# Side-chain changes in a nanobody against an EthD domain protein

The target was an EthD domain-containing protein from Pseudonocardiaceae. The site was a largely helical surface, centred on a helix near the N-terminus and bordered by a loop and a strand. The binder was a nanobody of 121 residues. All structures and binding effects here were predicted from computer models, and none was measured.

Target sequence: MIKYIALYRRPSDPDFDARYLASHLPLVAKTPGLVRTELGRVTRTYLPGFLGDAEPHLIAEMYFESHESMRAALRTPEWKAAGENLAEIGGIELVAMFAAEILDYSAPDADR

Starting nanobody: QVQLQESGGGLVQPGGSLRLSCAASGRLSGAAAASWFRQAPGKEREFVAVASWTFKLTFYADSVQGRFTVSRDDAKNTVYLQMNSLKPEDTAVYYCAIYRPPGSPTDASYWGQGTQVTVSA

Predicted structure:
Amino acid sequence: MIKYIALYRRPSDPDFDARYLASHLPLVAKTPGLVRTELGRVTRTYLPGFLGDAEPHLIAEMYFESHESMRAALRTPEWKAAGENLAEIGGIELVAMFAAEILDYSAPDADR
Amino acid sequence: QVQLQESGGGLVQPGGSLRLSCAASGRLSGAAAASWFRQAPGKEREFVAVASWTFKLTFYADSVQGRFTVSRDDAKNTVYLQMNSLKPEDTAVYYCAIYRPPGSPTDASYWGQGTQVTVSA
Repeated sequence: MIKYIALYRRPSDPDFDARYLASHLPLVAKTPGLVRTELGRVTRTYLPGFLGDAEPHLIAEMYFESHESMRAALRTPEWKAAGENLAEIGGIELVAMFAAEILDYSAPDADR
Repeated sequence: QVQLQESGGGLVQPGGSLRLSCAASGRLSGAAAASWFRQAPGKEREFVAVASWTFKLTFYADSVQGRFTVSRDDAKNTVYLQMNSLKPEDTAVYYCAIYRPPGSPTDASYWGQGTQVTVSA
């Protein structure tokens, strides 16, 4: 299972979150091969500095079965339309995007 | 033409409650989300809350979390802001905005005249 991750820094436009929910997420949801999306609102930064003076604001995690499935999905018209909408609402200037493999691990066998 | 009307503001004592309404005249079929903002004298407009009809999702500015609640009436395309435990710091003109989904002919995000909320002893 692969995650395509979009990490947004704080927007200057107070409308960004509403436009993201109203126009962007519905377009993302149409993407063929997308298993699910998880959206997290950042509530606190514990160790600042990675983003310079910017604060993390929102994280979207899009799940795909494999790298092949993800690459195929990224070439679809639906994904391209979502990307164009993201630019229209000012999200491209706020976002870092990357893919990550989900590593299945078990906690050490500690007494429960 | 679609217009937004905010209503329900007024004068209230600290600790009191008010319920604001955001409704459009005419049709808002296909509206996907609504938000609330407020502006106090001499300050910039700030985000208060957002609600999505599509995703059944709401979230709030930290300053109002736990005191304010957004609700909606899907049949009326109306969003409400229930404001409880009001404080003098909540004094402002409150505005709503309505957002359309992608592919709509126009961006129907409107701001009405606002409704004044005044919290004072």

Numbering runs sequentially along each chain and follows no antibody scheme. In the starting model, the nanobody's CDRs gathered around target A18, L21 and A22, while its framework residues F37 and D62 reached the target's P14–D15 loop and R41, respectively. Each variant was made from, and compared with, the best design up to that point, called the baseline.

## S35→L and R100→W

The binder with S35→L and R100→W was predicted to bind less avidly than the baseline. S35 in CDR1 had only grazed target A18, and R100 in CDR3 had only grazed target A22. The variant could not be placed reliably on the target. Added bulk may have crowded the helix, but the two changes could not be judged separately.

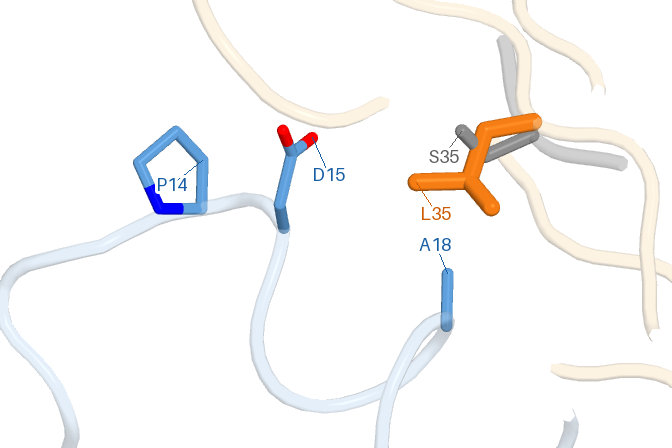
S35→L near target P14, D15 and A18, with the variant laid onto the earlier pose (old side chain gray, new one orange, target residues blue). Dashes in these pictures mark polar contacts in a single prediction; the text counts only contacts that most of the models share.

## A33→P

Versus the baseline, the A33→P variant was modelled as the weaker binder. A33 in CDR1 had rested against target A22, and with proline no dependable binding pose emerged. Proline restricts the backbone and lacks an amide hydrogen, so it may have distorted this part of CDR1.

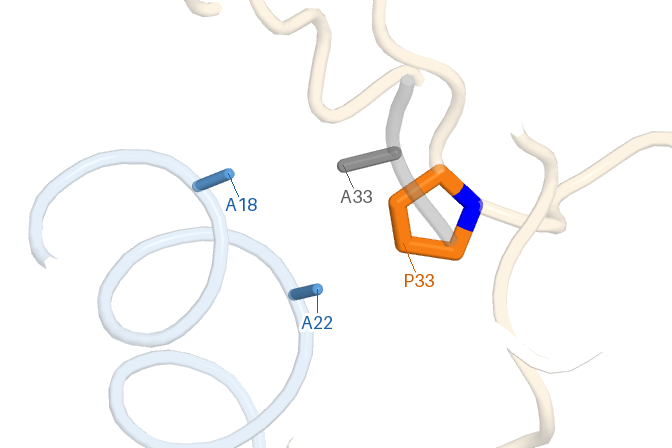
A33→P beside target A18 and A22.

## P102→I

For P102→I, predicted affinity was compromised. P102 in CDR3 had lain against target S23, P26 and L27. Isoleucine might seem suited to that partly nonpolar patch, but the model settled on no clear complex. In this version of the loop, proline's compact shape or rigidity may have mattered.

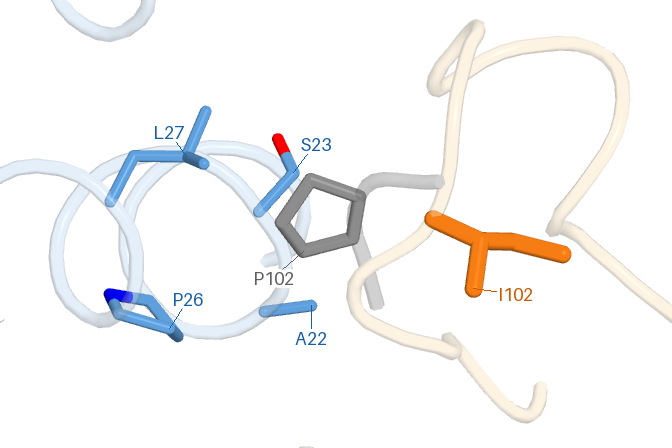
P102→I with target A22, S23, P26 and L27.

## S35→W

In the model, the S35→W variant seemed to bind less strongly than the baseline. The small CDR1 serine had just reached target A18, whereas the tryptophan variant had no trustworthy placement. The likely reading was that there was too little room for an indole ring so close to the helix.

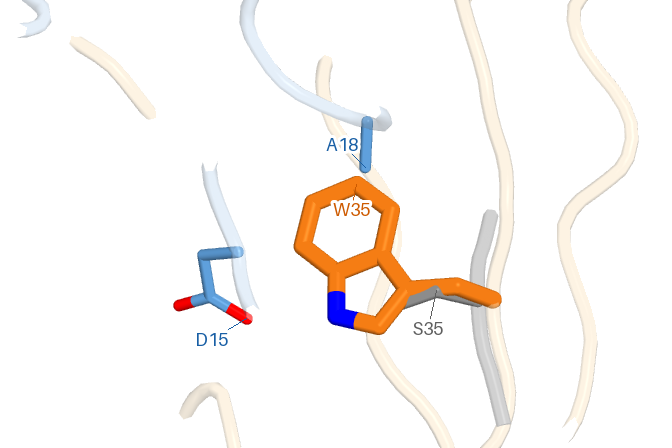
S35→W near target D15 and A18, with the variant laid onto the earlier pose.

## A33→V and P101→A

Making A33→V and P101→A together tightened the binder's predicted hold. Where A33 had met only target A22, valine reached target A18, L21 and A22, although binder A32 lost its own contact with A22. In CDR3, position 101 merely brushed target A22 both before and after.

Valine's extra methyl groups plausibly filled out the nonpolar face of the helix, but removing a proline could also have relaxed CDR3, so neither change could take sole credit. Both entered the baseline.

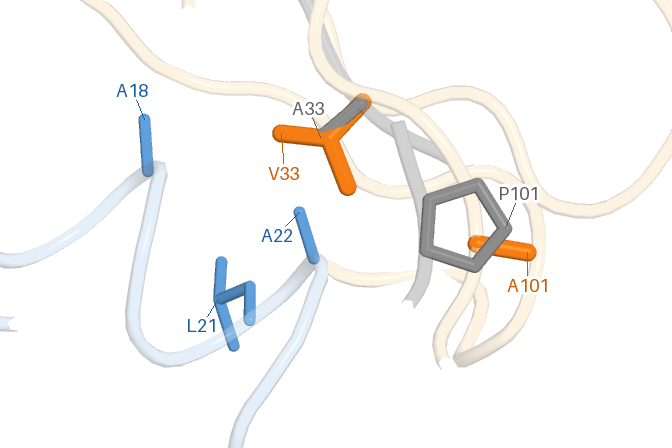
A33→V and P101→A with target A18, L21 and A22.

## S35→M and Y99→G

The binder with S35→M and Y99→G was expected to bind far less avidly than the baseline. Y99 in CDR3 had hydrogen-bonded to target D15 and covered target A18, R19 and A22. Glycine removed that whole side chain, while methionine added bulk where S35 had skimmed target A18. No convincing pose remained, and either change could have contributed.

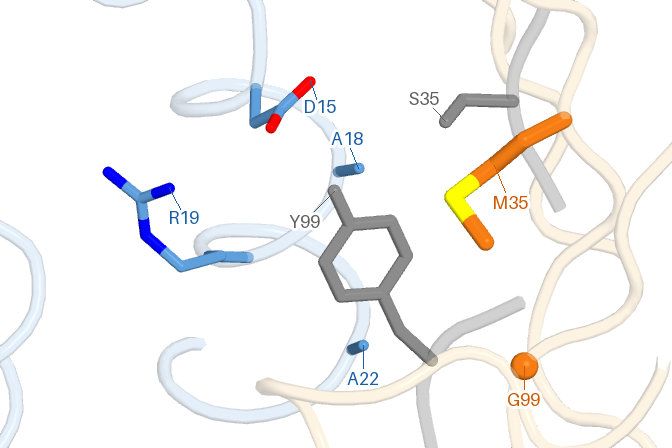
Y99→G and S35→M with target D15, A18, R19 and A22.

## Y99→M

Against the baseline, the Y99→M variant was computed to be the weaker binder. Methionine still lay against target A18, R19 and A22, but the hydrogen bond to target D15 was gone. Binder R45 formed a salt bridge with D15, which did not make up the difference. The cost could have come from losing the hydroxyl, the flat aromatic ring, or both.

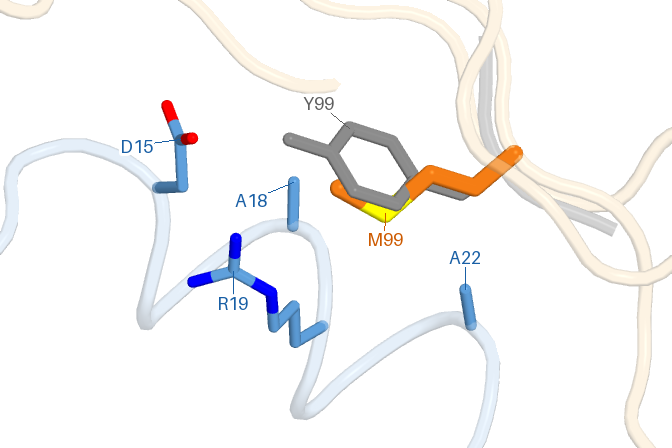
Y99→M beside target D15, A18, R19 and A22.

## F59→A

With F59→A, predicted affinity was severely compromised. F59 in CDR2 had spanned target D17, L21 and R41, joining the helix and strand portions of the site. The alanine variant could not be positioned with any certainty, presumably because a methyl group could not replace the ring's broad surface.

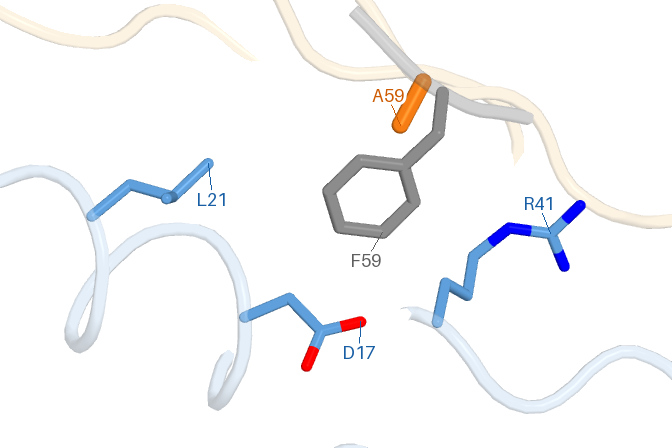
F59→A near target D17, L21 and R41, with the variant laid onto the earlier pose.

## T106→S

The T106→S variant appeared, by prediction, to bind more strongly than the baseline. T106 in CDR3 had made no lasting contact, and serine came only lightly against target E88 and I89. Binder Y99 meanwhile lost its contact with target A22. These contacts did not explain the gain, though shedding threonine's methyl group may have let the loop settle differently. The change was carried forward.

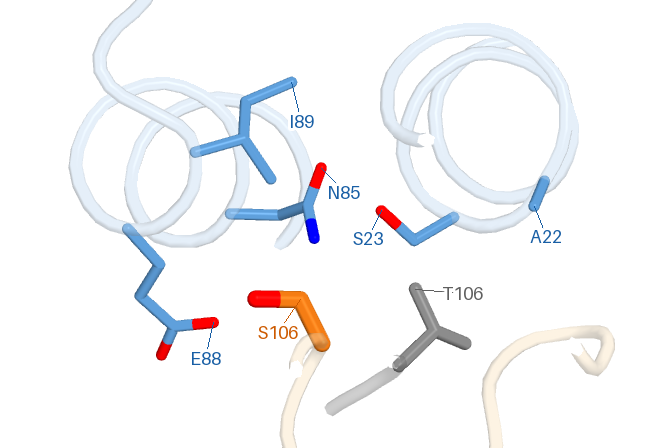
T106→S with target A22, S23, N85, E88 and I89.

## D107→V

The change D107→V made the modelled hold tighter. D107 in CDR3 had formed a salt bridge with target R19 in the starting design, but by this stage it had no consistent partner. Valine settled against target R19 and S23.

The rest of the loop also engaged differently. Binder A101 gained contact with target S23, binder S104 with target L27 and binder P105 with target E84, while binder P102 left target P26. Replacing an idle charge with a compact nonpolar group probably helped CDR3 lie closer to the surface. V107 joined the baseline.

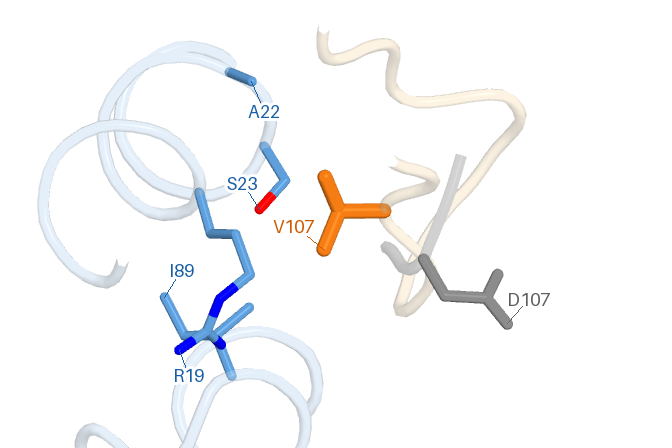
D107→V with target R19, A22, S23 and I89.

## T54→R and Y99→F

The binder with T54→R and Y99→F was predicted to bind about as avidly as the baseline. In CDR2, arginine reached target P26 from a previously unengaged position, and binder L57 lost contact with target L21. F99 kept the ring against target D15, A18 and R19 but gave up the hydrogen bond to D15, which paired with binder R45 instead.

Methionine at 99 had drawn in the same salt bridge and fared worse, which hinted that the ring mattered more than the hydroxyl. Neither change was kept.

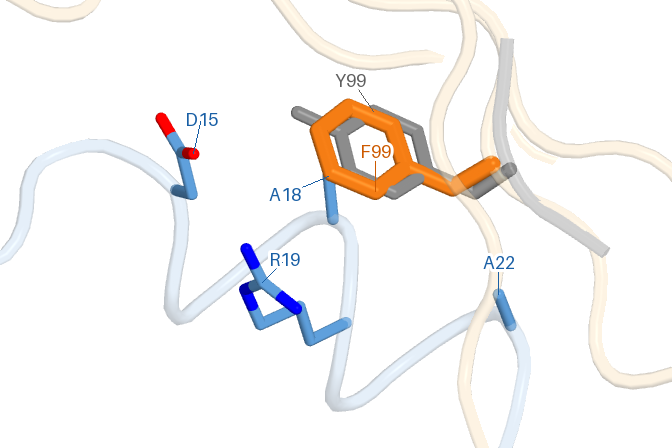
Y99→F beside target D15, A18, R19 and A22.

## V107→L

Versus the baseline, the V107→L variant was predicted to be the weaker binder. Leucine still met target R19 and S23, and binder P102 regained target P26. However, binder A101, S104 and L57 lost their contacts with target S23, L27 and L21, respectively. The longer side chain probably propped CDR3 away from the surface, suggesting that size counted here as well as hydrophobicity.

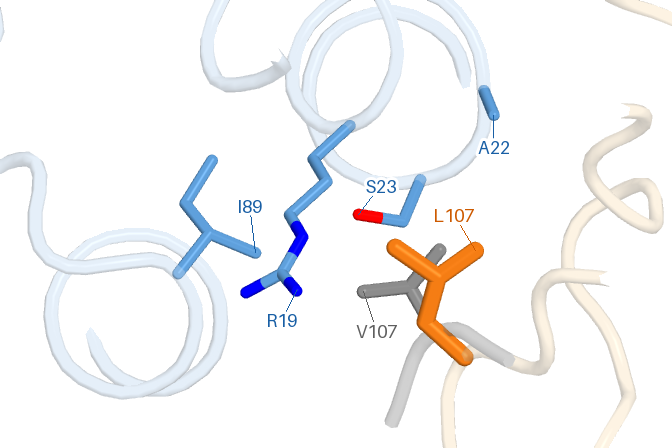
V107→L with target R19, A22, S23 and I89.

## T54→R

For T54→R alone, computed affinity was essentially unaltered. Arginine again reached target P26, and binder L57 again let go of target L21, so the gain and loss may have cancelled. The result also implied that Y99→F had made little difference when paired with this change. The baseline kept T54.

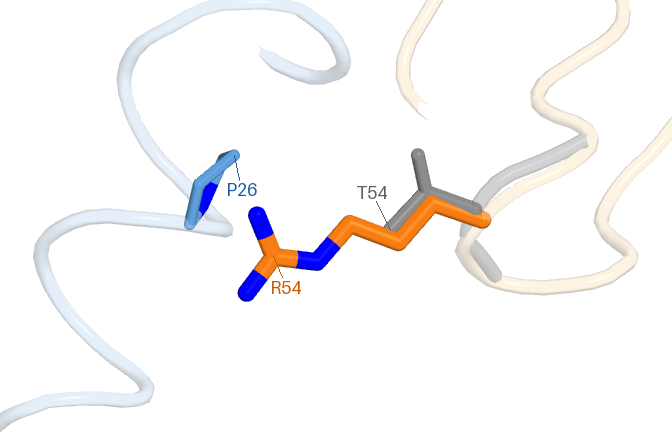
T54→R beside target P26.

## G30→D and Y99→F

In the model, the variant with G30→D and Y99→F seemed to bind about as strongly as the baseline. Position 30 in CDR1 had no stable contact as either glycine or aspartate. F99 again stayed against target D15, A18 and R19 without the hydrogen bond, and binder R45 again bridged to D15, perhaps compensating. Binder S52 lost its contact with target L21. The pair was not adopted.

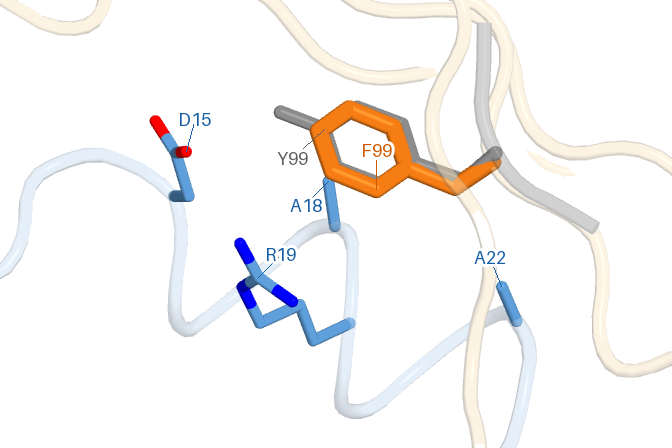
Y99→F with target D15, A18, R19 and A22.

## P102→L

The change P102→L left the predicted hold neither tighter nor looser, and proline was retained. Neither residue engaged the target consistently. Isoleucine had been costly here when P102 still lay on the helix, so the position may have become more tolerant once other CDR3 residues took over. The different shapes of leucine and isoleucine could also have played a part.

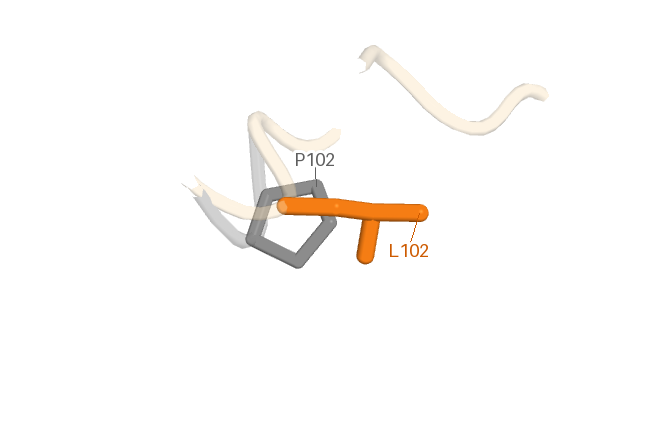
P102→L, with no target residue close enough to be drawn.

## T54→R and K56→R

The binder with T54→R and K56→R was expected to bind about as avidly as the baseline. As before, R54 touched target P26 while binder L57 lost target L21. Position 56 in CDR2 kept its positive charge and still had no regular partner on the target, consistent with its adding little. Neither change was carried forward.

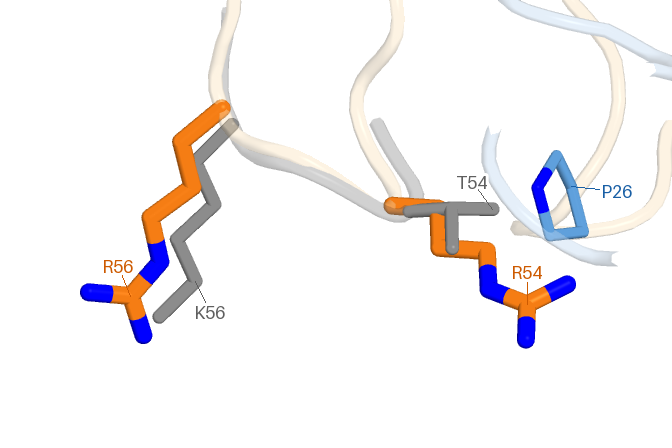
T54→R and K56→R with target P26.

## F59→P

Compared with the baseline, the F59→P variant was modelled as a much weaker binder. The phenylalanine had lain against target D17 and R41, whereas proline met only target L21. Binder L57 lost target L21 and binder S104 lost target L27, although binder Y99 regained target A22. As with alanine, the missing aromatic ring was the likeliest cause, and proline may also have strained the backbone.

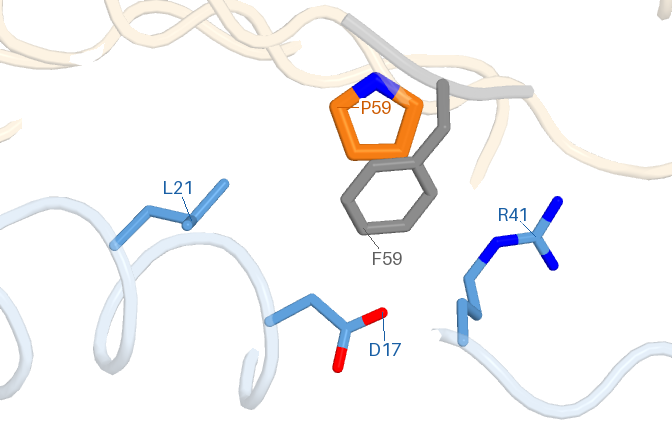
F59→P with target D17, L21 and R41.

## The final design and what the target wants

The best design carried A33→V, P101→A, T106→S and D107→V. It was predicted to bind far better than the starting nanobody, and its interface was modelled with confidence.

Final nanobody: QVQLQESGGGLVQPGGSLRLSCAASGRLSGAAVASWFRQAPGKEREFVAVASWTFKLTFYADSVQGRFTVSRDDAKNTVYLQMNSLKPEDTAVYYCAIYRAPGSPSVASYWGQGTQVTVSA

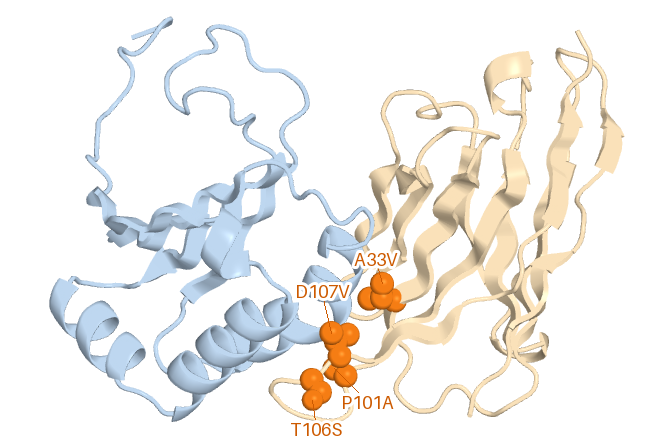
The whole final complex, with the target pale blue, the binder pale orange and the side chains that differ from the start as orange spheres.

The predictions favored close nonpolar cover of target A18, L21 and A22, supplied by binder V33, V50 and L57, with binder F55 on target L25 and P26. They also favored two aromatic rings, one at binder position 59 against target D17 and R41, and one at 99 against target D15, A18 and R19. At 99, phenylalanine appeared to serve about as well as tyrosine. The framework contributed F37 and W111 at target D15 and a salt bridge from D62 to target R41, though these positions were never varied.

In CDR3, the predictions favored serine at 106 and valine at 107, the latter against target R19 and S23. In that arrangement, binder S104 touched target L27 and hydrogen-bonded to the backbone of target A81. Binder P105 lay against target E84 and N85, with its own backbone hydrogen-bonded to N85.

The charged residues tried at binder positions 30, 54 and 56 brought no predicted benefit. The models argued against bulk at 35, proline at 33, leucine at 107, isoleucine at 102 while that position lay on the helix, and loss of the aromatic ring at 59 or 99.